Interface mutations in a minibinder designed against THEM4

The binder covers a patch of strands and adjoining loops on acyl-coenzyme A thioesterase THEM4, where acidic side chains lie among lysines and exposed nonpolar residues. All structures and outcomes here are computed rather than measured, with each effect reflecting how a predicted model of the interface is rated.

Target sequence: MSTENKKIAIQDTYGERFQYCWGCGPKNLTGLHLHSYPSEDGDTCVCQFVPDKQYTGGVPNNLYGGMIAMAFDCHGTASAAWFAHNNKGLTLTEDTVIGRFITGRIEIDFKKPVPMNEVVTVTSKAEEIGERKIIVSMEMEVDGIVRAKAKLIAVGVKDDM

Starting binder sequence, 85 residues: QYSEAEIERLFQSMLKAHKFDKARAEAVRAKKAGASKAAIKALLKALLGEDYEDYDVDYDDLTEYPINENLTEEELYAQLMDILQ

Predicted starting complex, target first:
Amino acid sequence: MSTENKKIAIQDTYGERFQYCWGCGPKNLTGLHLHSYPSEDGDTCVCQFVPDKQYTGGVPNNLYGGMIAMAFDCHGTASAAWFAHNNKGLTLTEDTVIGRFITGRIEIDFKKPVPMNEVVTVTSKAEEIGERKIIVSMEMEVDGIVRAKAKLIAVGVKDDM
Amino acid sequence: QYSEAEIERLFQSMLKAHKFDKARAEAVRAKKAGASKAAIKALLKALLGEDYEDYDVDYDDLTEYPINENLTEEELYAQLMDILQ
């Protein structure tokens, strides 16, 4: 039973200067603390969360589009870091300081409303893995129904940073 | 903070999502094997029964995102509790 095994979220392996994102930073006390996890085979990553009703868009109970974008951004850049790390044959351990990627470009297709107070699942896969650039495709589901899709071009942070 | 009723509702939502995700995996496999759009619709209706009417899928944009199709209800509940932490 995996309930006693603590998974390592990709965001928990970020270097100290990257831990304060409002969306996913583990040290931002007022943030959402989104966690992204690689799949067992390492070919996808998953983030799941339940958005509170305060984050409504203009239509009550529909999640604010900016929160949808933030979830894709946070999960997408974490996923890029993982895909680069895994491509080098490395695993996540409690001692890992993962190489950081940041968003160069994000494209989002808003297909259907994302309801609030439901489990939102964002899943990613790599479309391209380069040395400095990774292209990540993602979909956002509620109740197994695809609500939004995104493509993120992630750019690696230089080693001297 | 989540009440017992809220947790139960979210758990039922996760069960439904898992059922839909498994059906989608079958549909993707059928599509790769050359099944027609009509055959895929018939397959989904058979797998989902009355839940089929709630399943809103884009048949032209079926993409594969691997899932653990063997998760038990107990494991899904544990997953939910991890999400709600």
């Amino acid at each position: 039973m995996s309930t006693e095994n603590k998974k390592i979220a990709i965001q928990d392996t970020y270097g100290e200067r990257f831990q304060y994102c409002w969306g996913c930073g583990p040290k931002n006390l007022t943030g959402l603390h989104l966690h992204s996890y690689p799949s067992e085979d390492g070919d996808t990553c998953v983030c799941q969360f339940v958005p509170d009703k305060q984050y409504t868009g203009g239509v009550p109970n529909n999640l604010y589009g900016g929160m949808i974008a933030m979830a894709f951004d946070c999960h997408g850049t974490a996923s890029a870091a993982w895909f680069a790390h895994n491509n080098k044959g490395l695993t996540l351990t409690e001692d890992t300081v993962i190489g950081r990627f940041i968003t160069g470009r994000i494209e989002i297709d808003f297909k259907k409303p994302v309801p609030m107070n439901e489990v939102v699942t964002v899943t990613s896969k790599a479309e391209e893995i380069g040395e400095r650039k990774i292209i990540v495709s993602m979909e956002m589901e509620v109740d197994g129904i695809v609500r939004a899709k995104a493509k993120l071009i992630a750019v690696g942070v230089k080693d001297d940073m | 903070q989540y009440s017992e009723a809220e947790i139960e509702r979210l758990f039922q939502s996760m069960l439904k999502a898992h059922k839909f995700d498994k059906a989608r995996a079958e549909a993707v496999r059928a599509k790769k094997a050359g099944a027609s759009k009509a055959a895929i619709k018939a397959l989904l209706k058979a797998l989902l029964g009355e839940d089929y009417e709630d399943y809103d899928v884009d048949y032209d944009d079926l993409t594969e995102y691997p899932i653990n199709e063997n998760l038990t209800e107990e494991e899904l509940y544990a997953q939910l509790m991890d999400i709600l932490q």

In the starting model, the binder's first helix runs past target residues 117 to 119 and 139 to 145, while a long loop and the end of the third helix supply further contacts. Each mutant is made from, and compared with, the working design, meaning the best design up to that point.

D21E/E74R is predicted to be strongly unfavorable for binding THEM4. Binder Asp21, in the first helix, lies close to the like charge of target Glu141, whereas Glu74 in the third helix has no steady partner. The mutant cannot be placed reliably on the target. A glutamate at position 21 may carry the repelling charge closer still, although the charge reversal at position 74 could also contribute.

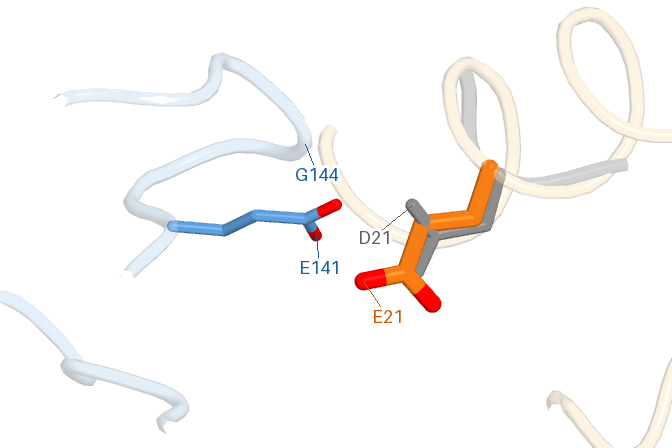
Close-up of D21E laid onto the earlier design's pose, with the old side chain gray, the new one orange, and target Glu141 and Gly144 blue. The close-ups each come from a single predicted structure, whose polar contacts are dashed; only those that persist from model to model count as bonds in the text.

In terms of predicted binding, R9D/D56Q/L84I is a large step backward, and no dependable complex emerges. In the working design, binder Arg9 pairs with target Glu118 and hydrogen bonds to the Asn117 backbone, binder Asp56 in the loop pairs with target Lys112, and binder Leu84 rests against target Val50. Placing an acid beside Glu118 while neutralizing the partner of Lys112 plausibly costs more than the conservative change at position 84.

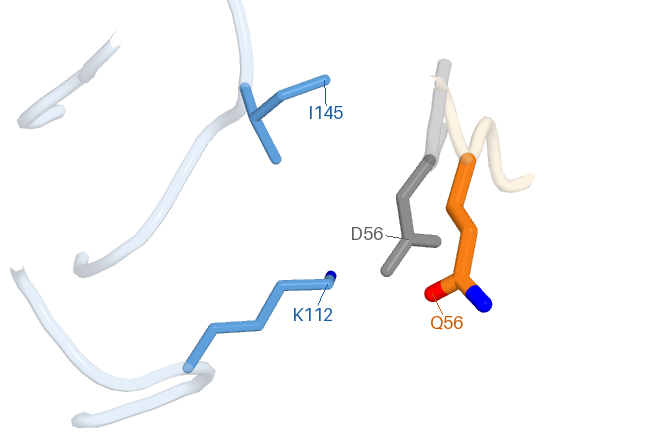
D56Q laid onto the earlier design's pose, with target Lys112 and Ile145.

Relative to the working design, F20R/E75Q seems to strongly disfavor complex formation in the model. Binder Phe20, in the first helix, lies against target Gly144 and Ile145, and Glu75 in the third helix makes no lasting contact. Exchanging the ring for a charged group may sacrifice nonpolar packing, but the mutant's placement is too uncertain to confirm this.

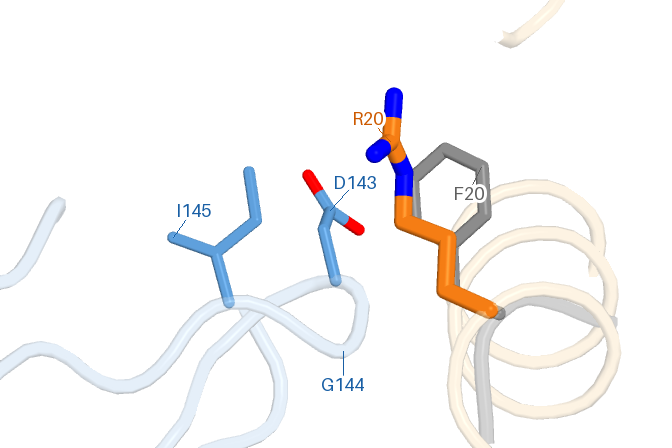
F20R with target Asp143, Gly144 and Ile145.

R9H/I83M is computed to be highly unfavorable, leaving the bound arrangement unresolved. Histidine is shorter than arginine and mostly neutral, so it is unlikely to preserve the links from binder position 9 to target Asn117 and Glu118. Flexible methionine may also fit target Gln48 and Phe49 less snugly than the branched Ile83 of the binder's third helix.

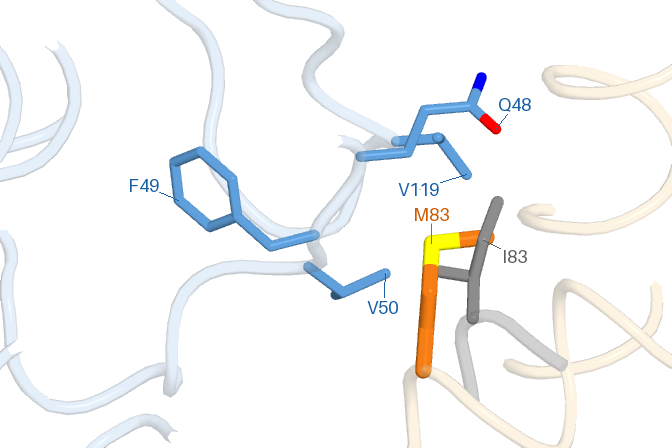
I83M with target Gln48, Phe49, Val50 and Val119.

For predicted binding, S13P/D61N/A78I is a major setback, with no reliable placement of the binder. Proline removes the hydroxyl through which binder Ser13 bonds to target Asp143, and it probably distorts the first helix. Asparagine at loop position 61 lacks the charge that pairs with target Lys149. Binder Ala78 has no steady target contact to lose.

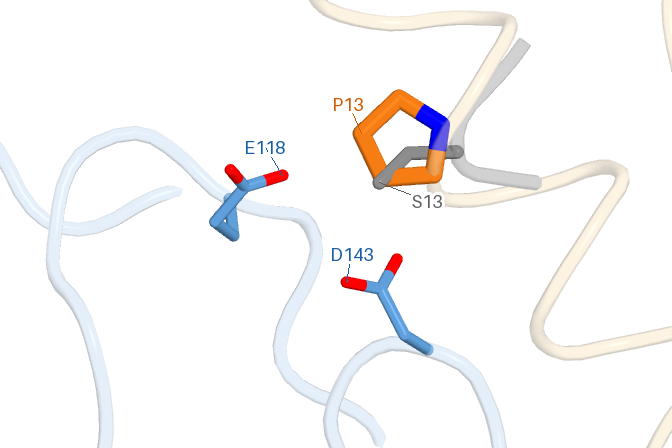
S13P laid onto the earlier design's pose, with target Glu118 and Asp143.

Compared with the working design, L10F/A17S appears to weigh heavily against complex formation in the prediction. Along the first helix, binder Leu10 leans on target Glu118 and binder Ala17 on target Asp143. A bulky ring and a polar hydroxyl may suit these close contacts poorly, though the mutant gives no trustworthy complex to inspect. The starting sequence remains the working design.

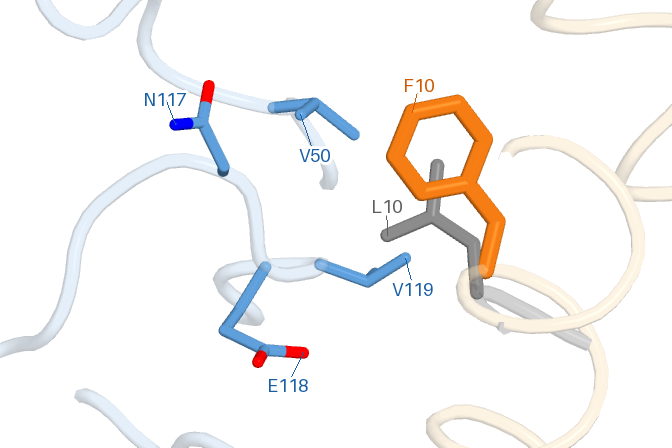
L10F laid onto the earlier design's pose, with target Val50, Asn117, Glu118 and Val119.

F20R/D21R/E75D is predicted to be favorable and becomes the working design. Binder Arg21 replaces the like-charge encounter at target Glu141 with a salt bridge and adds a hydrogen bond to Thr121. Binder Arg20 gives up target Ile145 but stays against Gly144 and bonds to the Asp143 backbone, while binder Asp75 has no steady partner. Elsewhere, binder Arg24 loses its bridge to Glu141 and binder Leu84 loosens from target Val50. Because F20R also occurs in a much poorer mutant, relief of repulsion at position 21 is a likely explanation, although it is not isolated.

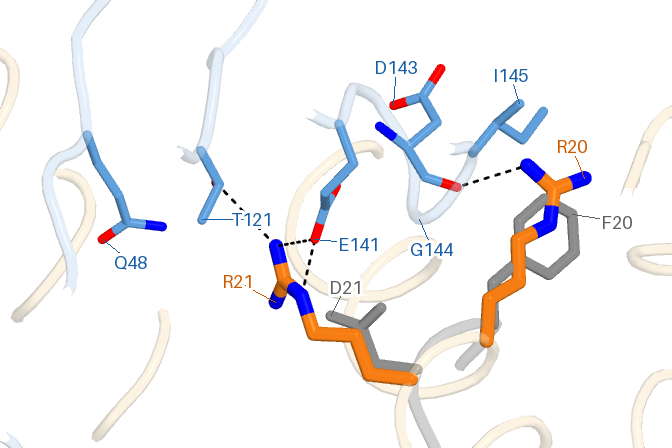
F20R/D21R with target Thr121, Glu141, Asp143, Gly144 and Ile145.

In terms of modelled binding, R24E/E64D/L84V falls far behind the new working design, and its position on the target is uncertain. Binder Arg24 forms a salt bridge with target Glu139, so glutamate would turn attraction into repulsion. The other changes look milder, since binder Glu64 bonds to target Lys125 through the backbone and binder Leu84 only grazes target Val50.

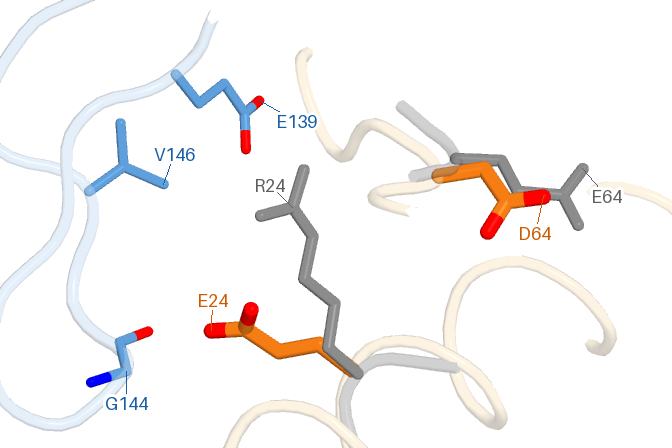
R24E/E64D laid onto the earlier design's pose, with target Glu139, Gly144 and Val146.

Relative to the working design, Y55L/D82P is expected to disfavor complex formation. Tyr55 in the binder loop rests against target Ile145, whereas leucine only brushes Ile145, Gly144 and Lys112. The smaller side chain probably covers this surface less well. Binder position 82 has no steady contact before or after, but proline could unsettle the end of the third helix.

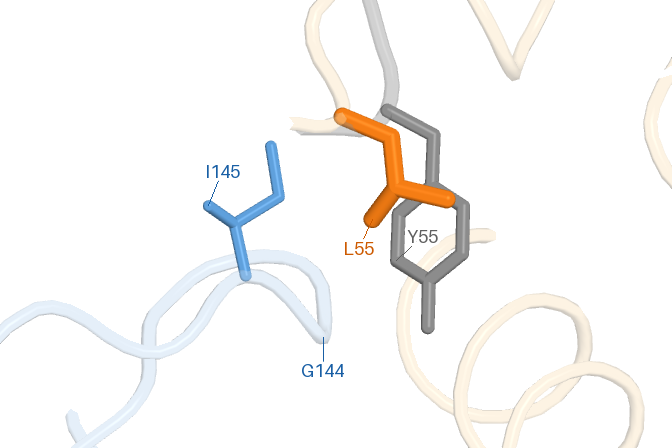
Y55L with target Gly144 and Ile145.

S13R/R21L is computed to be favorable and is carried forward. Where binder Ser13 offers a hydrogen bond to target Asp143, the longer, positive Arg13 forms salt bridges with both Asp143 and Glu118. Binder Leu21 surrenders the polar links of arginine and instead nestles against target Glu141 and Gly144. In the loop, binder Tyr55 gains a hydrogen bond to the Gly144 backbone, and binder Tyr65 trades target Ser124 for Glu141 and Val146. The links from binder Arg24 to target Glu139 and from binder Glu64 to target Lys125 disappear. The gain may come from charge pairing, packing or both.

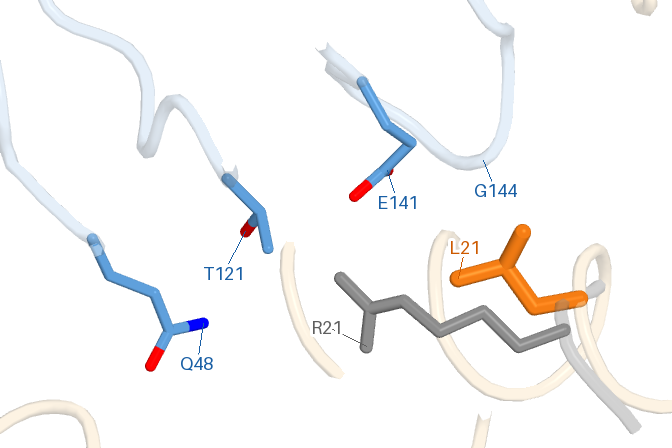
R21L with target Gln48, Thr121, Glu141 and Gly144.

For predicted binding, M14L/D58I is a step backward. Leucine at binder position 14 meets target Val119 as methionine does, and binder position 58 merely swaps a glancing contact with target Lys112 for one with Ile145, so the direct contacts explain little. The cost may be indirect: binder Tyr55 loses its hold on target Gly144 and Ile145, and binder Leu21 leaves target Glu141, despite new loop contacts nearby.

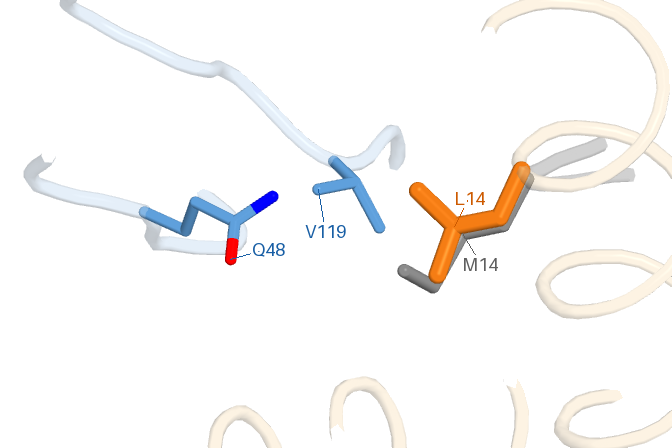
M14L with target Gln48 and Val119.

Against the working design, L10I/L21R/R24Y seems to sharply disfavor complex formation, with no convincing bound model. These mutations in the first helix alter Leu10 beside target Glu118, Leu21 beside target Glu141 and Gly144, and Arg24, which skims target Val146. Arginine at position 21 is tolerated in an earlier working design, so suspicion falls also on the helix-disfavoring branch of Ile10 and the lost positive charge at position 24.

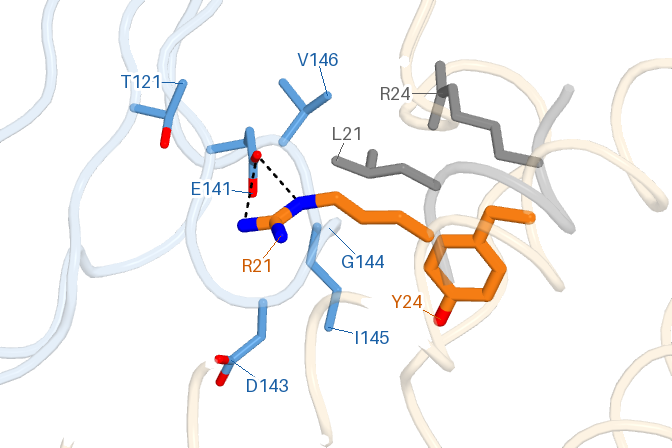
L21R/R24Y with target Thr121, Glu141, Gly144 and Val146.

L21Y/Q79M is predicted to be very unfavorable. Binder Tyr21 keeps the contacts with target Glu141 and Gly144 and even adds a hydrogen bond to Glu141, while binder position 79 stays at the fringe of target Gln48. However, binder Tyr55 loses its bond to Gly144, and binder Tyr65 withdraws from target Glu139 and Val146. The larger ring may displace the neighboring loop, outweighing its own added bond.

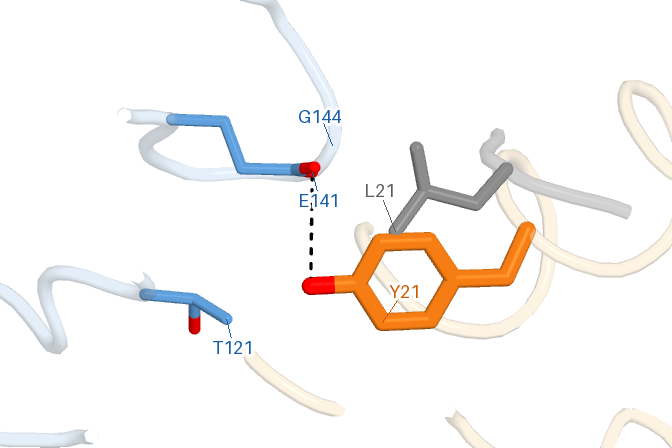
L21Y with target Thr121, Glu141 and Gly144.

In terms of computed binding, L21S/P66H loses ground. Binder Ser21 scarcely reaches target Glu141, and His66 in the loop keeps proline's contact with target Thr44 but not with Thr123. Binder Tyr55 again loses its hydrogen bond, and binder Tyr65 leaves target Glu141 and Val146. Renewed salt bridges from binder Arg24 to target Glu139 and Glu141 apparently do not make up for the looser packing.

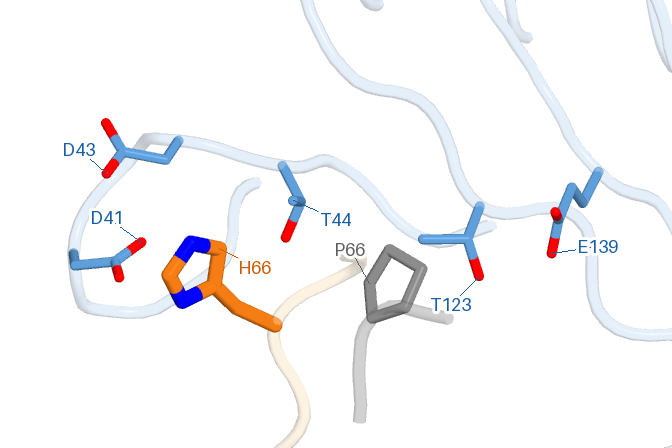
P66H with target Asp41, Asp43, Thr44, Thr123 and Glu139.

Relative to the working design, R9Y/T63H/Q79H appears to disfavor the modelled complex. Binder Tyr9 makes only marginal contact with target Asn117 and Glu118, forfeiting arginine's hydrogen bond and salt bridge. That loss probably outweighs a new hydrogen bond from binder His63 to target Glu139 and a new bridge from binder Arg20 to target Asp143. Binder His79 remains peripheral, near target Gln48.

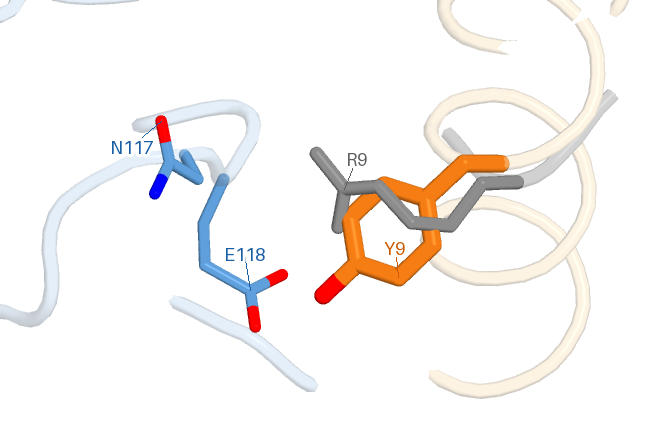
R9Y with target Asn117 and Glu118.

R24Q/I83T is predicted to be markedly unfavorable and yields no well-defined complex. Threonine puts a smaller, polar side chain where binder Ile83 meets target Gln48 and Phe49. Binder Arg24 has little direct contact in the working design, but its charge may still help attract the acidic surface, so either mutation could be responsible.

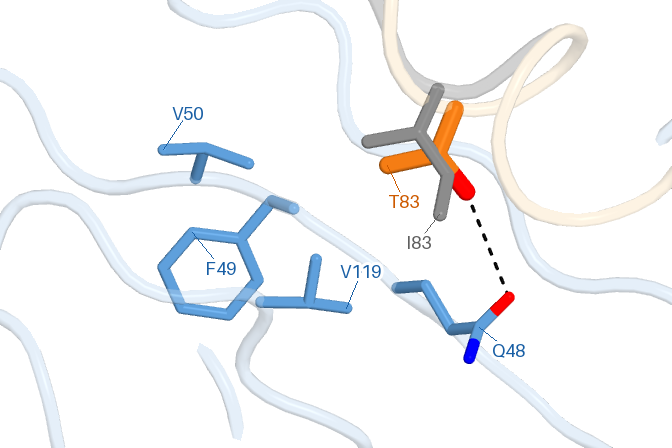
I83T with target Gln48, Phe49, Val50 and Val119.

The best design overall is the product of the S13R/R21L step and differs from the start by S13R/F20R/D21L/E75D. Its predicted binding is far better than that of the starting design, and its interface is modelled with confidence.

Final binder sequence: QYSEAEIERLFQRMLKAHKRLKARAEAVRAKKAGASKAAIKALLKALLGEDYEDYDVDYDDLTEYPINENLTEEDLYAQLMDILQ

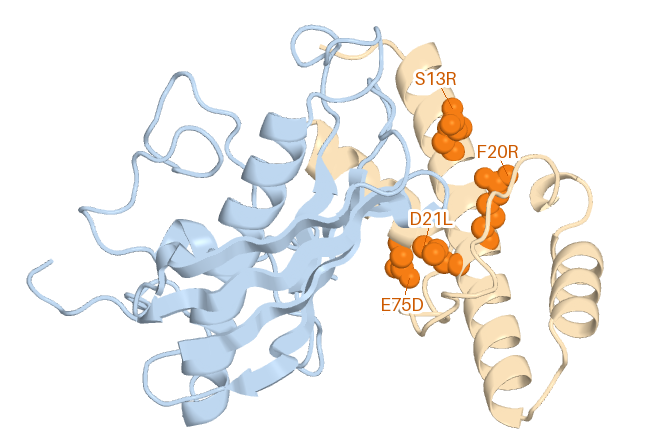
The whole final complex, with the target pale blue, the binder pale orange and the side chains that differ from the start as orange spheres.

The predictions favor a first helix that offers positive charge to the target's acidic loops: arginine at binder position 9 for target Asn117 and Glu118, at 13 for Glu118 and Asp143, and, once Asp21 is replaced, at 20 for the Asp143 backbone. Between these, binder Leu10, Met14 and the small Ala17 supply close packing. Position 21 fares best with a medium nonpolar side chain, leucine, in the company of Arg13. In the binder loop, the models favor aromatic Tyr55 at target Gly144 and Ile145, Tyr65 and Pro66 around target Thr123, and acids at 56 and 61 facing target Lys112 and Lys149. Nonpolar Ile83 holds the third helix against target Gln48 and Phe49. Since every mutant combines changes, these individual preferences are inferences. On that basis, the predictions argue against acids at binder positions 9, 21 and 24, tyrosine or serine at 21, proline within the helices, and new polar bonds gained at the expense of loop packing.